The target was a YbjN domain-containing protein from Pseudomonas, possibly a single domain of it. Its binding site comprised a sheet of strands bearing polar and hydrophobic side chains, the neighbouring loops and helices, and an aspartate-rich tail.

Target sequence: MIQVELSFEGSQGDIDKFVADSFPARDEDSHINFYGGDVSELMAAVGSVYNFDASSNGISICFIRPNVDSEWFEEIYHKLTVLRMGNIYLDYADEYGECAGYMAFRYGVIWEDHFNGEDLSEVSENLRRVLESWNTMSYLFDDADDADDADDADDADDADDA

Starting design, an 88-residue helical minibinder: MNMREALKALKEIRKNPDAFSQEQLIEVYKALRKIANYPGFDHKDKRYIRFVVYQLGKVKKNYEAFLEVMKKYTKRLVKILAKQLRAQ

Modelled complex:
Amino acid sequence: MIQVELSFEGSQGDIDKFVADSFPARDEDSHINFYGGDVSELMAAVGSVYNFDASSNGISICFIRPNVDSEWFEEIYHKLTVLRMGNIYLDYADEYGECAGYMAFRYGVIWEDHFNGEDLSEVSENLRRVLESWNTMSYLFDDADDADDADDADDADDADDA
Amino acid sequence: MNMREALKALKEIRKNPDAFSQEQLIEVYKALRKIANYPGFDHKDKRYIRFVVYQLGKVKKNYEAFLEVMKKYTKRLVKILAKQLRAQ
Repeated sequence: MIQVELSFEGSQGDIDKFVADSFPARDEDSHINFYGGDVSELMAAVGSVYNFDASSNGISICFIRPNVDSEWFEEIYHKLTVLRMGNIYLDYADEYGECAGYMAFRYGVIWEDHFNGEDLSEVSENLRRVLESWNTMSYLFDDADDADDADDADDADDADDA
Repeated sequence: MNMREALKALKEIRKNPDAFSQEQLIEVYKALRKIANYPGFDHKDKRYIRFVVYQLGKVKKNYEAFLEVMKKYTKRLVKILAKQLRAQ
């Protein structure tokens, strides 16, 4: 299963309409449900949502999928364009850092890069940022099976993990 | 249950998971739901806590599945909560 974050921008009015039309609410099982008509078509393409954040000019949605590919992303950015959104960005990773990547759609142009377990010295700076954002770097390098994190012993050196 | 108590419970679950009843795991889940809204977490930590809460919510009525999901994610949850408590 792949964790995905989809981010997109719009005018304050278009963002406010998206929020109002989506009416995102967490149910008793911690599912975030969406009820708007045009938004429901986007949500059908997105899948299971576990995080929704909105600001005056942007939305971030986190969800889980069995796969992430450019054909599916094309479906996503077309639906968002119909909703008058732009500067569409997506990044993804599995839990173990075996695959990760990003895809962006801005001004009719696509940027993308994908990691499938290559040598980390060969990854681009943007792809490395995606891996770090999902904490997948700690799974790739230094998660020896250790109990010392459970004892709260070594905290100071990890404070800057942006 | 507050964040410090939740951290202690997660450490004990990691150490001896089979000692916990479904009711005890549900109390931890309820605490994590509240903790997921704490405004002091950075984005990736908040996102991870909310991911775990979602995964637990799907299976909370099935003890074996619920315990397995809790076991799977306890290590990183402990790191996240410990980091947040040290920053206070």

All structures and binding effects were computed, and would require experiments to confirm them. Each mutant was made from, and compared with, the best design up to that point, termed the working design.

The first mutant combined Y48A and K58N in binder helix 3. Tyr48 had no steady target contact, and Lys58 only grazed target His31. When the pair was modeled, the complex was stabilized, and both replacements were carried forward. Ala48 packed against target Met137, and Asn58 hydrogen-bonded to His31. The shorter side chains may have fitted this surface more closely, although their contributions were not separated.

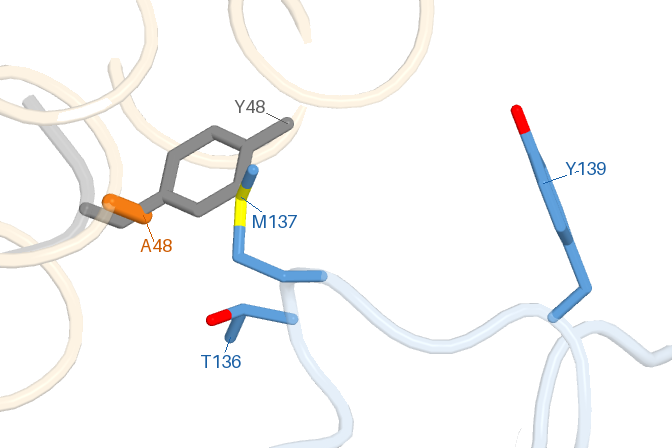
Y48A near target Thr136, Met137 and Tyr139, with the old side chain gray, the new one orange and target residues blue. Each close-up shows one of several predicted models, with close polar atoms joined by dashes; the text goes by what most predictions agree on, which may be fewer bonds.

R47P replaced a helix 3 arginine that formed a salt bridge with target Glu5, lay against Cys62 and Trp134, and hydrogen-bonded to Ser133. This mutant was predicted to bind far worse and was set aside. It could not be placed confidently on the target. Proline offered neither the charge nor the reach of arginine, and probably also strained the helix.

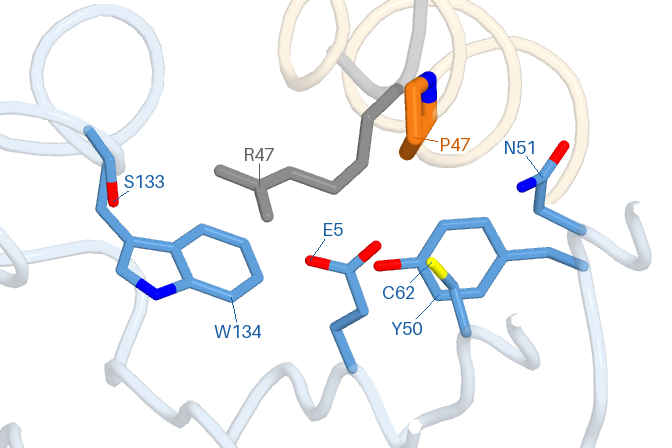
R47P with target Glu5, Cys62, Ser133 and Trp134.

R47F put an aromatic ring in place of the same arginine, the partner of target Glu5. With it, the binder's computed grip was far worse, so Arg47 stayed. No reliable binding mode emerged, suggesting that hydrophobic bulk could not substitute for the salt bridge and hydrogen bonds.

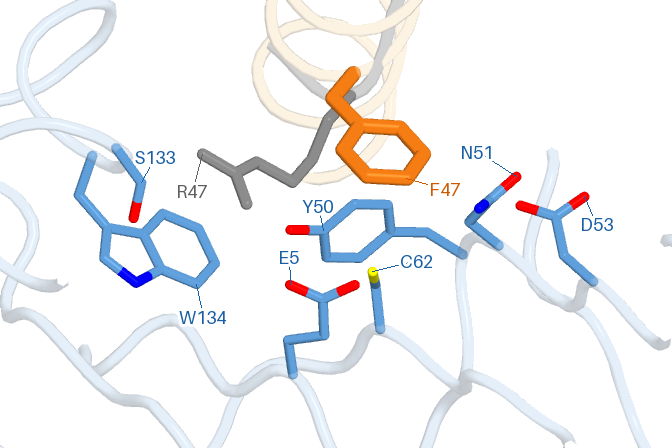
R47F beside target Glu5, Tyr50, Cys62 and Trp134.

F51R changed a helix 3 phenylalanine that rested on target Gln3, Tyr50, Ile64 and Met137. Applied to the working design, it strongly disfavored predicted binding and was not kept. The bound arrangement was uncertain, but a charged side chain was probably costly to bury in this largely nonpolar patch.

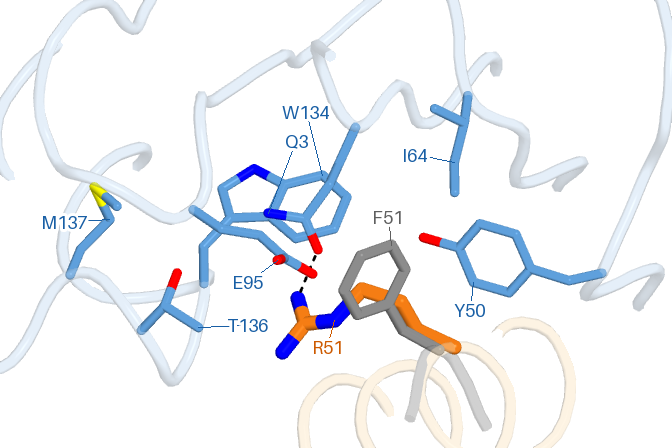
F51R with target Gln3, Tyr50, Ile64 and Met137.

F51E and Y54Q together replaced that phenylalanine and binder Tyr54, which contacted target His31, Tyr50 and Ile64 and hydrogen-bonded to Ser48. Once they were introduced, the design became a much weaker binder in the model, and both were dropped. No dependable pose was obtained. Removing both rings likely uncovered target Tyr50 and Ile64, though neither replacement was assessed alone.

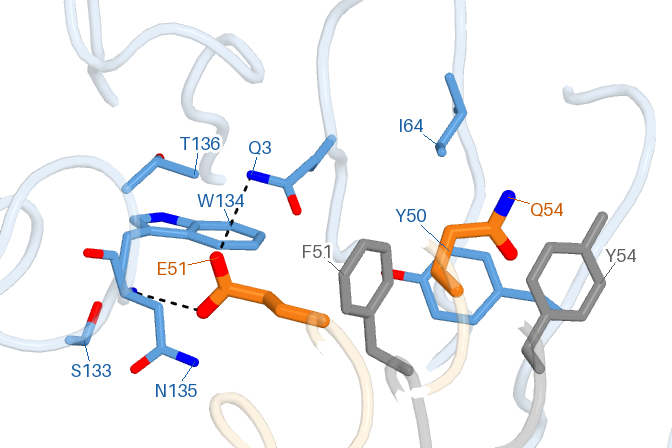
F51E and Y54Q near target Gln3, Tyr50 and Ile64.

Y29S in helix 2 was paired with Y73F in helix 4. Binder Tyr29 had hydrogen-bonded to the backbone of target Glu28, while Tyr73 had hydrogen-bonded to target Glu95 and packed against it and Met137. If tested, this mutant was expected to fall far behind the working design, which was retained. Neither new residue held a steady contact. Lost tyrosine hydrogen bonds and packing were a plausible cause, but this comparison could not assign it to either position.

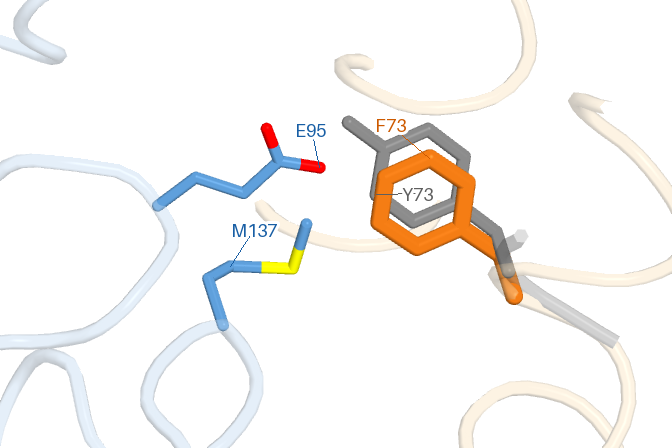
Y73F beside target Glu95 and Met137.

V78T added a hydroxyl at a helix 4 position where valine had no persistent target contact. When it was modeled, the stability of the complex was essentially unaffected, and Val78 was kept. Thr78 also found no steady partner. Elsewhere, the hydrogen bond from binder Tyr54 to target Ser48 was among the contacts lost, suggesting that it was dispensable.

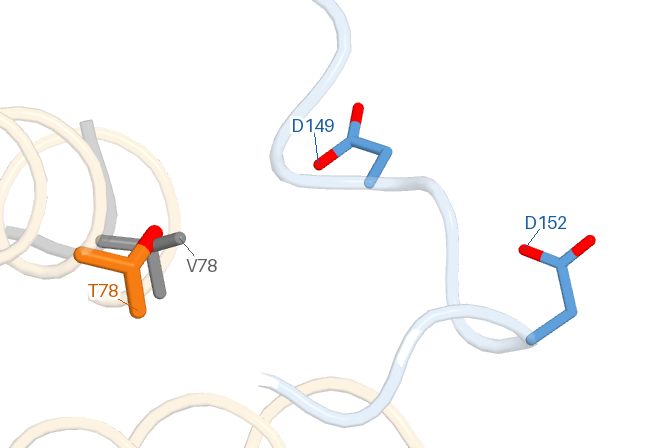
V78T near target Asp149 and Asp152.

K44T shortened a helix 3 lysine that leaned on target Ser133. The mutant was predicted to bind about as well as the working design and was not adopted. Thr44 still lay against Ser133, so this contact apparently did not need a long, charged side chain.

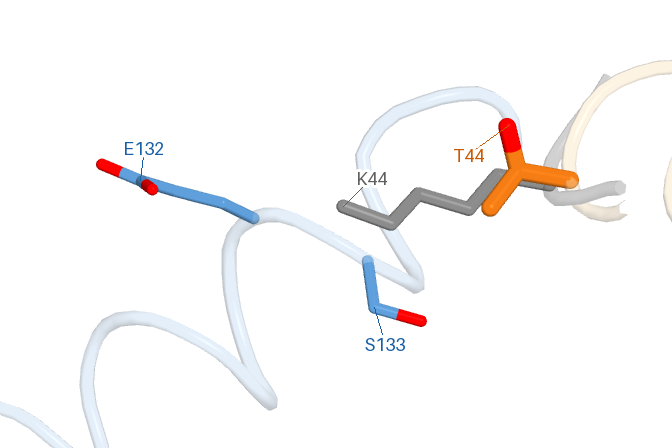
K44T with target Glu132 and Ser133.

Y29N and R47Y replaced, respectively, the tyrosine bonded to the backbone of target Glu28 and the arginine paired with target Glu5. With both, the modeled binder gripped the target far worse, and they were discarded. Its position could not be established with confidence. The result resembled those of the single Arg47 mutants, although a contribution from Y29N could not be excluded.

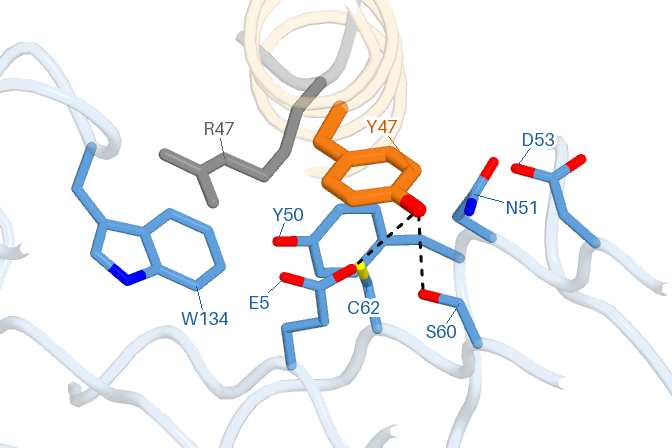
R47Y among target Glu5, Tyr50, Asp53 and Trp134.

K8L removed a helix 1 charge that only brushed target Asp157. Applied to the working design, it was computed to be neutral for binding and was not carried forward. Leu8 made no lasting contact, and the marginal interaction of the lysine had probably contributed little.

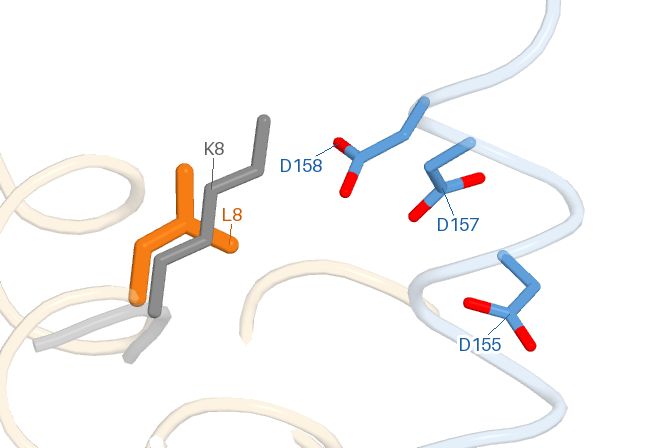
K8L near target Asp155, Asp157 and Asp158.

F51G and V53A trimmed helix 3, where Phe51 covered the patch around target Tyr50 and Ile64, and Val53 scarcely reached target Asp29 and Ser30. Once they were introduced, predicted binding became far weaker, and the working design stood. The calculation gave no trustworthy complex. Loss of the ring, along with the flexibility of glycine, was a likely explanation, though the effect of V53A was not isolated.

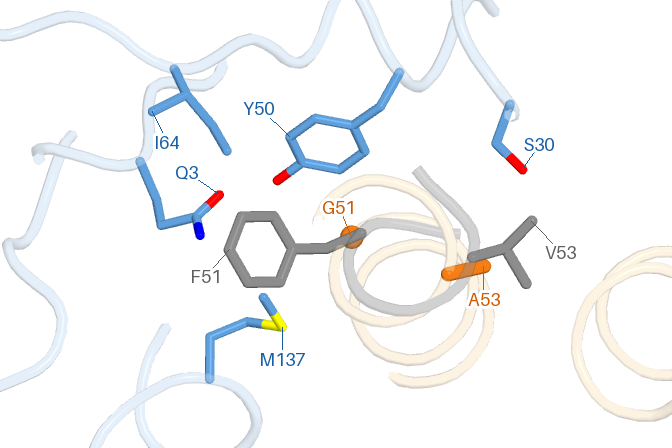
F51G and V53A with target Ser30, Tyr50, Ile64 and Met137.

K79Y replaced a helix 4 lysine that formed a salt bridge with target Asp146. In a test, this mutant was expected to come out level with the working design, so Lys79 remained. Tyr79 settled against target Phe141, while binder Ala48 and Tyr73 lost their packing with target Met137, as did Lys44 with Ser133. The gain and losses may have offset one another.

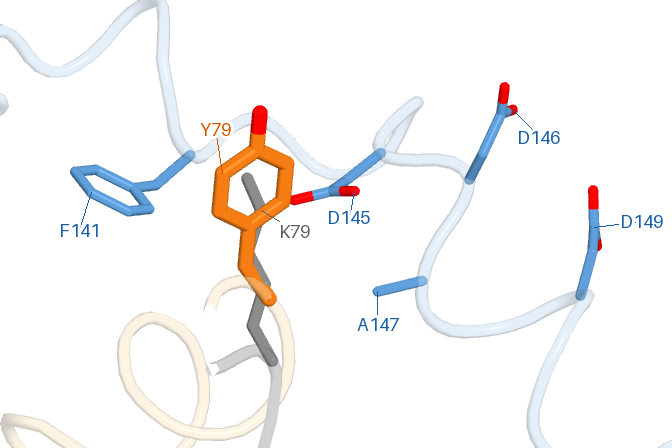
K79Y beside target Phe141, Asp145 and Asp146.

R14I in helix 1 was combined with Y29Q. Binder Arg14 had made only glancing contact with target Asp149, and Tyr29 had bonded to the backbone of target Glu28. When the pair was modeled, the complex was about as stable as before, and neither was retained. Ile14 and Gln29 had no steady partners. The Tyr29 hydrogen bond thus appeared expendable, pointing tentatively to Y73F in the earlier Y29S and Y73F mutant, although serine and glutamine need not behave alike.

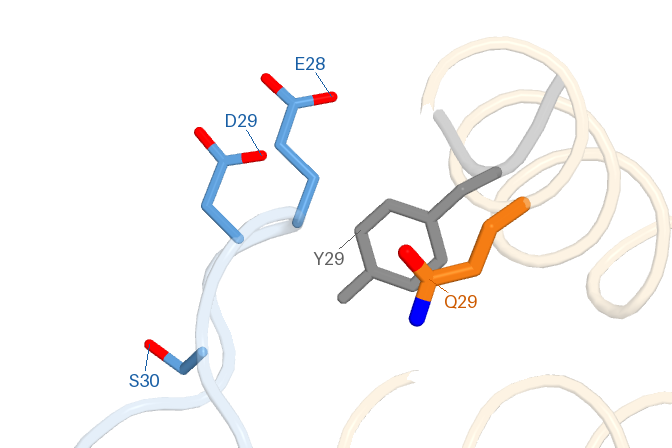
Y29Q near target Glu28, Asp29 and Ser30.

D42E lengthened an acidic residue in the binder loop before helix 3, where Asp42 had no stable target contact. This mutant was predicted to bind better and became the working design. Glu42 did not engage the target either, so the contacts did not explain the gain.

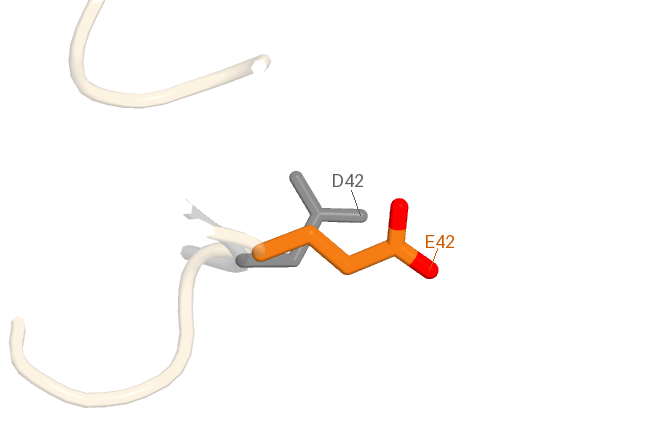
D42E, with no target residue close enough to be drawn.

K8R exchanged one basic residue for another at a position that now rested against target Asp155. With it, the binder's predicted grip was about the same, and Lys8 was kept. Arg8 formed no consistent contact, which, as with K8L, suggested that this position mattered little.

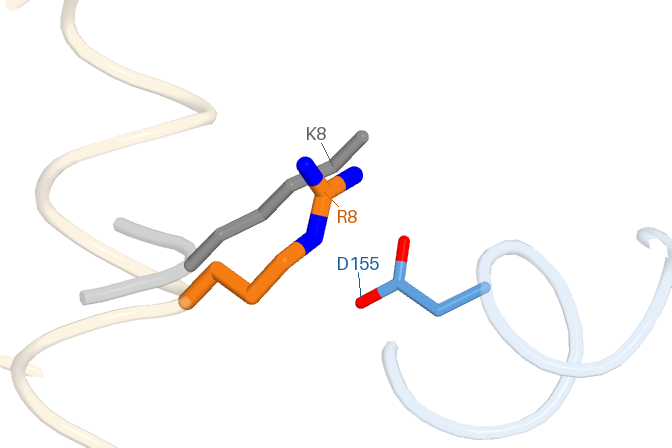
K8R near target Asp155.

R50N replaced a helix 3 arginine that formed a salt bridge with target Asp53 and hydrogen-bonded to Asn51, but also pressed against the like-charged target Arg26. Applied to the working design, it favored binding in the model and was adopted. Binder Asn50 hydrogen-bonded to target Arg26 and Asn51 and packed against target Tyr50 and Asn51, while binder Arg33 gained packing with Arg26. Exchanging charge repulsion for a hydrogen bond probably outweighed the lost salt bridge.

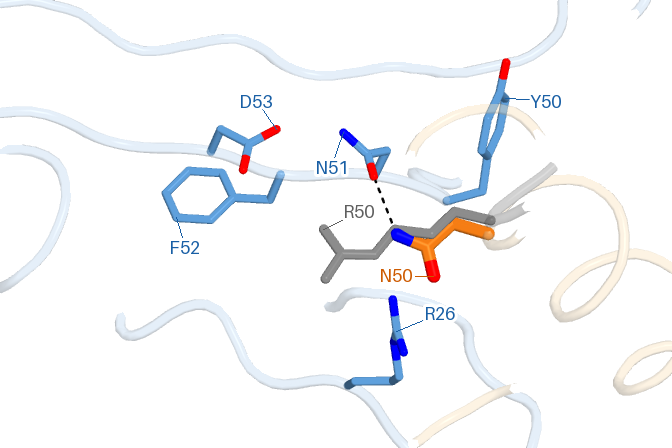
R50N with target Arg26, Tyr50, Asn51 and Asp53.

The best design overall carried Y48A, K58N, D42E and R50N. It was predicted to bind far better than the starting design, and its interface was modeled with confidence.

Final sequence: MNMREALKALKEIRKNPDAFSQEQLIEVYKALRKIANYPGFEHKDKRAINFVVYQLGNVKKNYEAFLEVMKKYTKRLVKILAKQLRAQ

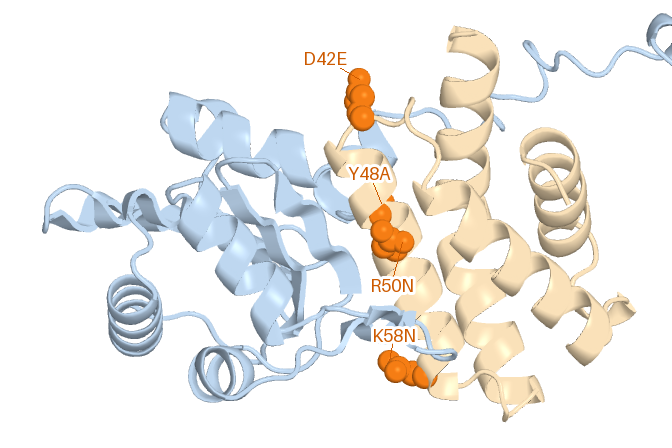
The whole final complex, with the target pale blue, the binder pale orange and side chains that differ from the start as orange spheres.

Taken together, the predictions favored an interface centered on binder helix 3, with arginine at position 47 to pair with target Glu5 and phenylalanine at 51 to cover target Tyr50, Ile64 and Met137. Every mutant that altered either position fared far worse. They also supported keeping tyrosine at 54, against target His31 and Tyr50, and at 73, against target Glu95, although that evidence came only from double mutants. Position 50 preferred neutral, hydrogen-bonding asparagine to a positive charge beside target Arg26, even on so acidic a target. Small Ala48 and polar Asn58 were favored as a pair, and Glu42 for no evident structural reason.

Binder positions 8, 14, 78 and 79 near the acidic tail tolerated the replacements tried, as did position 44, without predicted benefit. The changes to avoid, according to the models, were proline or an aromatic ring at 47, a charge or glycine at 51, and the joint loss of Tyr29 and Tyr73.